Side-chain swaps in a nanobody against protein S100

The target was protein S100: MSELEKAMMALIEVFHQYSRKEGDKRKLKKSELKELINNELTHFLEEIKEQEAVDKVMETLDSDGDGECDFQEFMAFIAMITAACHEFFTQE

The binder began as this nanobody, numbered sequentially along its chain: QLQLVESGGGLVQAGGSMRLSCAASGSYIKGPTGWHRQAPGKQRELVAAILADYTNYDDSVKGRFTISRDNTKNTVYLQMNSLKVEDTAVYYCARRELFDYFEPYWGQGTQVTVSS

Modelled complex:
């Protein structure tokens, strides 16, 4: 597998590692999203300690308003963060 | 409120070395941190940036400058070796929060002057 393909599979695996813990195993609850961010994105994002912060993140990602984050919404989140990081590392 | 305080600038002879420090006050900083510089009459340019173990350098400083981070002190350093007169500039520390895509936070800058 190419490096890109490995990265894509890693994203899928990390999502399922957290989404399958409780309830609907295809979606991330607020508690699962908080754990994912705090364990897997420790260098990219501030640790989430307060409920208001996790609520704000979920509200931003939850386009259909069901209070949970599906894989498409998770990928949009990762793309937003990755793009912001790329812009900081370029002189644009 | 995040504040960035640069220190370590000053006058140095060409060929010399200098280390700049960027200390963050307030909340712990996540996301990329970088050093930019602006020489008189020129646009601000990225010199070096760091996120975790990933570093990036402008070609003009590669091999001479080293960016590093001490998370326990919430501080980012720029070690500048083999300094040239063309490195003379005001050096700014910058940081960006990646989630909300806000404008970078900037420090006040520290003057680095390299004399021949």
């Amino acid at each position: 597998m190419s490096e890109l393909e490995k990265a894509m599979m890693a994203l899928i695996e990390v999502f399922h590692q957290y989404s399958r813990k409780e309830g609907d195993k295809r979606k991330l609850k607020k508690s699962e999203l908080k754990e994912l961010i705090n364990n897997e994105l420790t260098h990219f994002l501030e640790e989430i300690k307060e409920q208001e912060a996790v609520d704000k993140v979920m509200e931003t990602l939850d386009s259909d308003g069901d209070g949970e984050c599906d894989f498409q919404e998770f990928m949009a989140f990762i793309a937003m963060i990755t793009a912001a990081c790329h812009e900081f590392f370029t002189q644009e | 409120q995040l504040q960035l305080v640069e220190s370590g600038g000053g006058l140095v002879q060409a060929g010399g070395s200098m280390r700049l420090s960027c200390a963050a006050s307030g909340s712990y900083i996540k996301g990329p941190t970088g050093w930019h510089r602006q020489a008189p009459g020129k646009q601000r340019e990225l010199v070096a940036a760091i996120l975790a173990d990933y570093t990036n350098y402008d070609d003009s400083v590669k091999g001479r400058f080293t960016i590093s981070r001490d998370n326990t002190k919430n501080t980012v350093y720029l070690q500048m070796n083999s300094l040239k007169v063309e490195d003379t500039a005001v050096y700014y520390c910058a940081r960006r929060e990646l989630f909300d895509y806000f404008e970078p936070y900037w420090g006040q800058g520290t003057q680095v002057t390299v004399s021949s």

All structures and binding changes described here were predicted by computation rather than observed.

The first mutant carried methionine in place of Phe99, a CDR3 residue that lay against the target's Val57, Thr60, Phe77 and Met80. Predicted affinity increased, and this mutant became the parent sequence for the next swap. Methionine kept the target's Phe77 but traded the other partners for Leu45 and Ile81. A flexible chain may have fitted this hydrophobic surface better than a rigid ring.

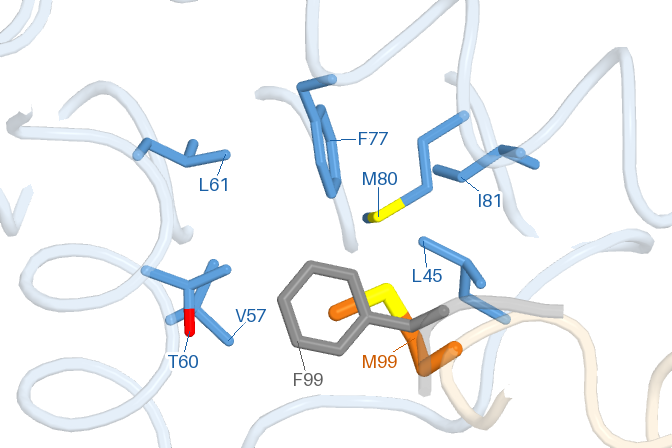
Methionine (new side chain, orange) in place of Phe99 (old, gray), with target residues Leu45, Val57, Thr60, Leu61, Phe77, Met80 and Ile81 (blue). Each close-up shows one of several predicted models, with close polar atoms joined by dashes; the text counts only contacts that most of the models share.

Next came arginine in place of CDR3's Phe102, which had no consistent contact with the target. Predicted affinity decreased, so phenylalanine stayed. Arginine found no lasting partner either, and the contacts did not explain the loss.

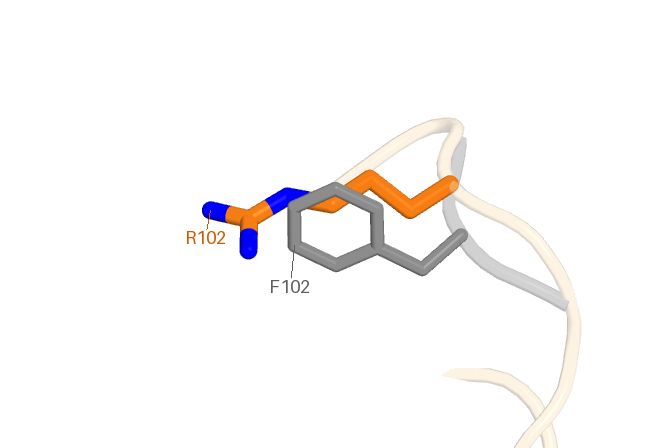
Arginine in place of Phe102, with no target residue near enough to show.

In CDR1, lysine in place of Tyr28 was paired with serine in place of Ile29. Tyrosine had grazed the target's Glu46, to which isoleucine made a backbone hydrogen bond. The pair increased predicted affinity and entered the parent sequence. Lysine settled against Glu46, serine preserved the bond, and the binder's Lys30 gained contact with the target's His43. A positive charge near glutamate may have helped, although neither swap was tested alone.

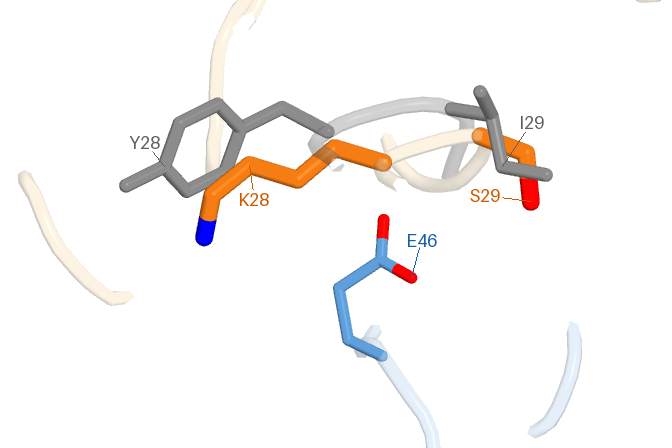
Lysine in place of Tyr28 and serine in place of Ile29, beside target Glu46.

Aspartate was then put in place of Pro104, a CDR3 residue without a stable target partner. An increase in predicted affinity followed, and the swap was kept. Aspartate only brushed the target's Phe88, but the binder's Pro32, Arg96 and Phe102 made new contacts with the target's Cys85, Ala84 backbone and Met80, respectively, while binder Met99 left target Phe77. Removing proline's constraint perhaps let the loop seat itself better.

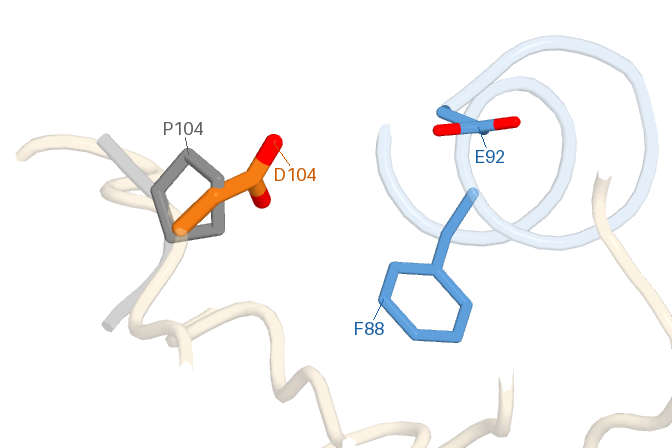
Aspartate in place of Pro104, with target Phe88 and Glu92.

Another mutant combined methionine in place of Thr33 with asparagine in place of Arg96. Threonine, in CDR1, had skimmed the target's Phe88. Arginine, in CDR3, had rested on the target's Ala84 and Phe88, hydrogen-bonded to the Ala84 backbone and formed a salt bridge with Glu87. Predicted affinity decreased sharply, and both swaps were dropped. Methionine remained peripheral, while asparagine retained only Phe88. Losing arginine's polar contacts was a plausible cause, despite a new salt bridge from binder Arg95 to target Glu46, but the swaps' effects could not be separated.

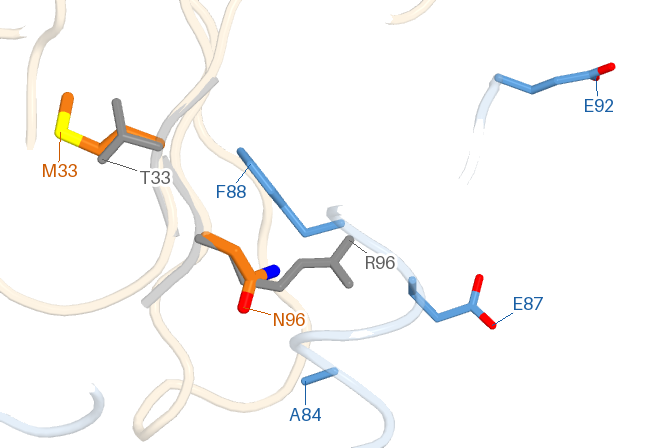
Methionine in place of Thr33 and asparagine in place of Arg96, with target Ala84, Glu87, Phe88 and Glu92.

Tryptophan was tried in place of Leu98, which sat in CDR3 among the target's Phe44, Ile81, Ala84 and Cys85. The result was a large decrease in predicted affinity, and leucine was retained. Tryptophan kept those neighbors and added Leu45, but the binder's Ser29 and Lys30 lost their backbone hydrogen bonds to the target's Glu46. The bulky ring probably displaced CDR1.

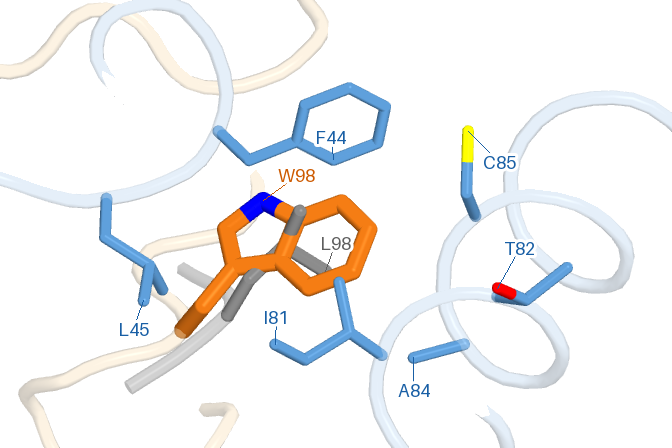
Tryptophan in place of Leu98, with target Phe44, Leu45, Ile81, Ala84 and Cys85.

Tyrosine in place of Gly34 in CDR1 came together with lysine in place of Tyr54 in CDR2. Glycine had just reached the target's Phe88, and Tyr54 had leaned on its Phe89. Predicted affinity decreased greatly, leaving the parent sequence unchanged. The complex could not be modelled reliably, so there were no contacts with which to apportion the loss.

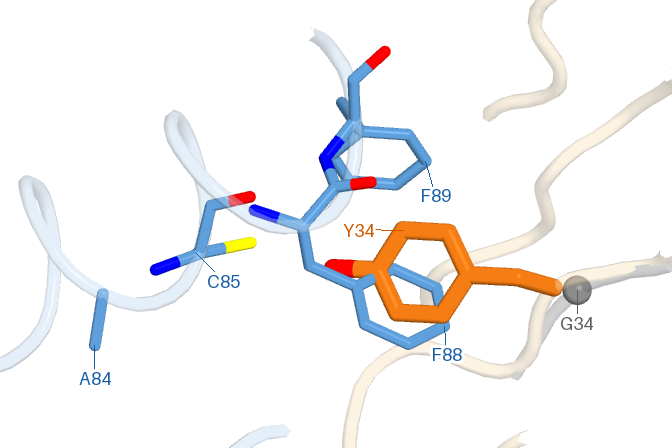
Tyrosine in place of Gly34, overlaid on the parent's pose, with target Ala84, Cys85, Phe88 and Phe89.

Histidine in place of Arg96 altered only the binder's partner for target Ala84, Glu87 and Phe88. This caused a steep decrease in predicted affinity and was discarded. Like asparagine, histidine held only Phe88, and binder Pro32 again lost target Cys85. Arginine's length and charge appeared necessary to reach both Glu87 and the Ala84 backbone.

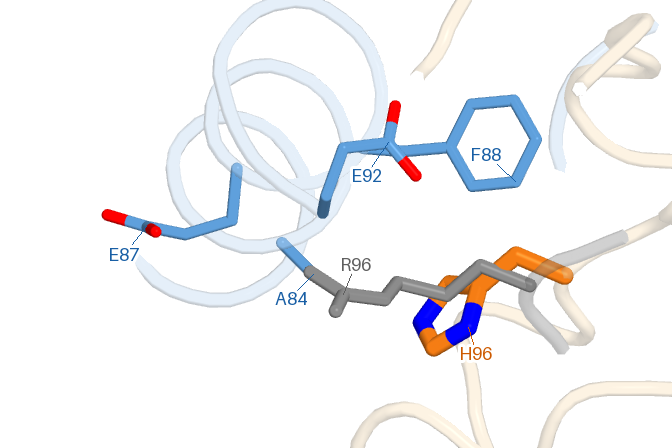
Histidine in place of Arg96, with target Ala84, Glu87, Phe88 and Glu92.

The next mutant had methionine in place of Gly34, at the edge of the target's Phe88. Predicted affinity decreased markedly, so glycine remained. Methionine made fuller contact with Phe88, but the binder's Ala49 lost that ring and its framework Leu46 lost the target's Phe89. A large side chain here probably wedged the surfaces apart, which would also fit the mutant containing tyrosine.

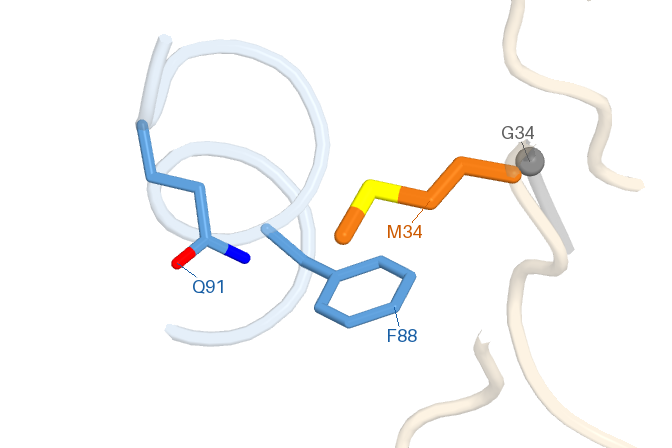
Methionine in place of Gly34, with target Phe88 and Gln91.

Serine in place of Thr33 was combined with arginine in place of CDR2's Asn56. Threonine had lightly touched the target's Phe88, and asparagine had lain against its Phe89. Predicted affinity increased, and both swaps joined the parent sequence. The new residues kept the same contacts, while binder Gly31 gained a backbone-to-backbone hydrogen bond with target Phe44. A small adjustment of CDR1 may have been responsible, though neither swap could be credited individually.

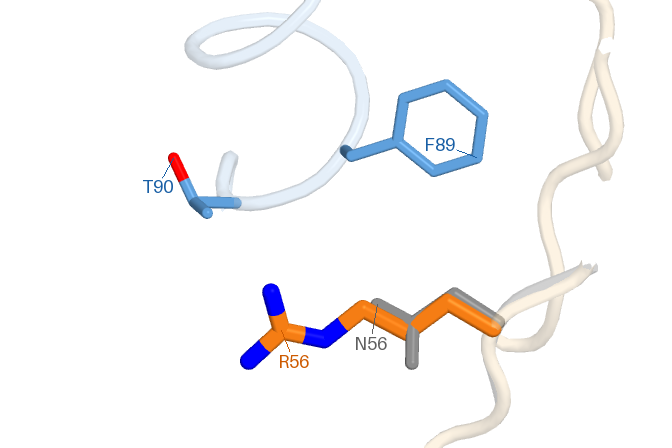
Arginine in place of Asn56, with target Phe89 and Thr90.

Serine was next put in place of Lys28, which lay alongside the target's Glu46. This decreased predicted affinity and was not kept. Serine formed a hydrogen bond to Glu46, but lysine's long, positively charged chain apparently suited the acidic residue better.

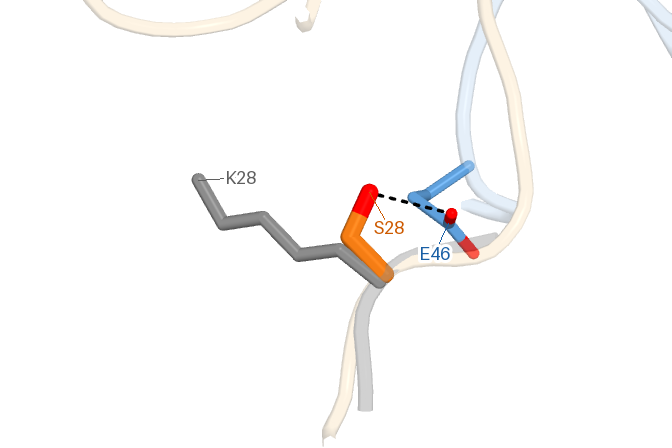
Serine in place of Lys28, beside target Glu46.

Glutamine in place of Leu51 changed a CDR2 residue nestled against the target's His43, Phe44 and Phe89. Predicted affinity decreased, and leucine stayed. Glutamine touched the target's Phe44, Cys85 and Phe89 and hydrogen-bonded to the His43 backbone, but binder Gly31 lost its backbone bonds to His43 and Phe44. A polar group in these largely hydrophobic surroundings seemed to cost more than its new bond returned.

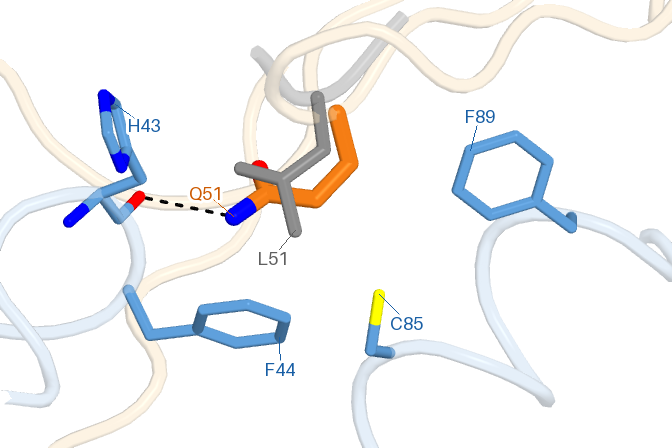
Glutamine in place of Leu51, with target His43, Phe44, Cys85 and Phe89.

A CDR1 mutant carried histidine in place of Lys30 and isoleucine in place of Pro32. Lysine had stretched across the target's Thr42, His43, Leu45 and Glu46, hydrogen-bonding with Thr42 and Glu46, while proline met the target's Cys85, Phe88 and Phe89. A large decrease in predicted affinity ruled out the pair. Histidine kept the hydrogen bonds and added another to Glu46, but no longer rested on Thr42. Isoleucine lost Cys85, and binder Leu51 lost Phe89. Either swap might have disturbed the loop's fit.

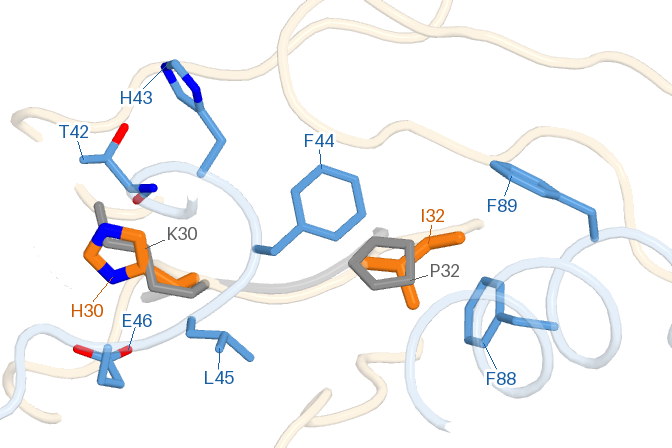
Histidine in place of Lys30 and isoleucine in place of Pro32, with target Thr42 through Glu46, Phe88 and Phe89.

Lysine was tested in place of Leu51, the neighbor of target His43, Phe44 and Phe89. Predicted affinity decreased sharply, and the parent sequence stood. Lysine made the same contacts as glutamine had, while the binder's Lys30 and Gly31 lost backbone bonds to the target's Glu46 and His43, respectively. Burying a charge among aromatic rings was probably costlier still than burying an amide.

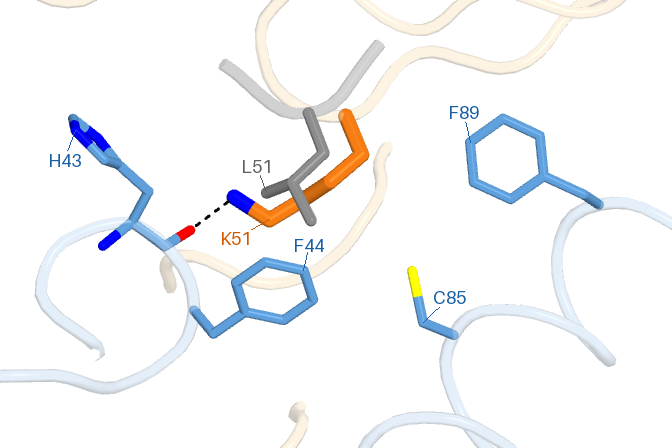
Lysine in place of Leu51, with target His43, Phe44, Cys85 and Phe89.

Histidine alone was then put in place of Lys30, which spanned the target loop from Thr42 to Glu46. Predicted affinity decreased, so lysine was retained. Histidine preserved the hydrogen bonds but no longer lay against the target's Thr42 and His43, suggesting that a long, flexible chain followed this loop better. The milder loss implied that replacing binder Pro32 had added to the damage in the double mutant.

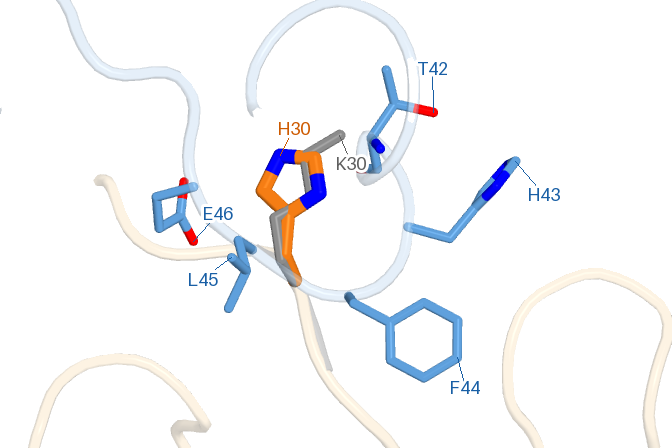
Histidine in place of Lys30, with target Thr42 through Glu46.

Tyrosine was put in place of Phe102, which by now rested on the target's Met80 and Ala84. Predicted affinity was essentially unchanged, and the swap was not adopted. Tyrosine merely grazed the target's Glu87, while binder Met99 regained target Phe77, perhaps offsetting the lost contacts.

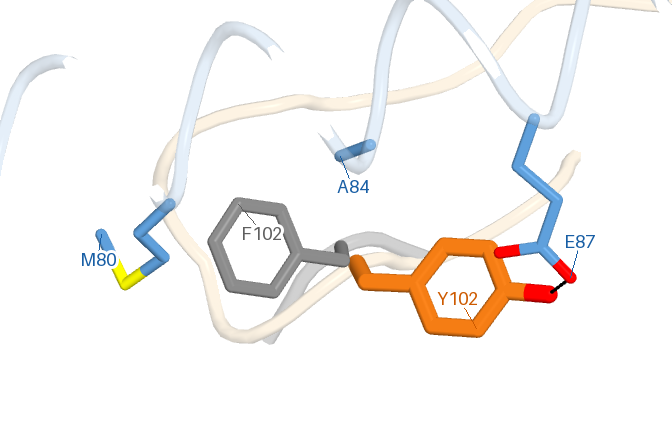
Tyrosine in place of Phe102, with target Met80, Ala84 and Glu87.

The best design carried Lys28, Ser29, Ser33, Arg56, Met99 and Asp104, and its predicted affinity was far above that of the starting nanobody: QLQLVESGGGLVQAGGSMRLSCAASGSKSKGPSGWHRQAPGKQRELVAAILADYTRYDDSVKGRFTISRDNTKNTVYLQMNSLKVEDTAVYYCARRELMDYFEDYWGQGTQVTVSS

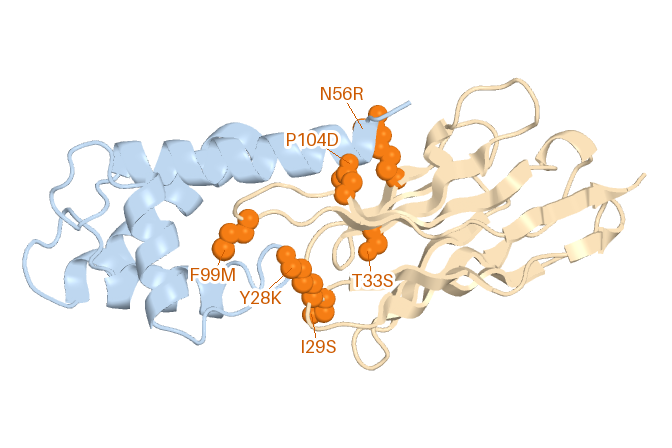
The final complex, with the target pale blue, the binder pale orange and side chains that differ from the start as orange spheres.

Overall, the predictions favored a binder that covered the target's hydrophobic surface with moderately sized nonpolar side chains. The binder's Leu98 and Met99 served the patch around target Phe44, Leu45, Val57 and Ile81, and its Pro32 and Leu51 met the region around target Phe88 and Phe89. The target's acidic residues favored long, positive partners, with binder Arg96 at Glu87 and binder Lys28 and Lys30 at Glu46. The CDR1 backbone added hydrogen bonds along the target loop from His43 to Glu46. Binder position 102 accepted phenylalanine or tyrosine better than arginine, and position 104 did better with aspartate than proline.

In the binder, the predictions disfavored added bulk at positions 34 and 98, polar or charged side chains at 51, and shorter replacements for Lys28, Lys30 and Arg96. A new local contact was generally a poor trade when it came at the expense of the CDR1 backbone bonds.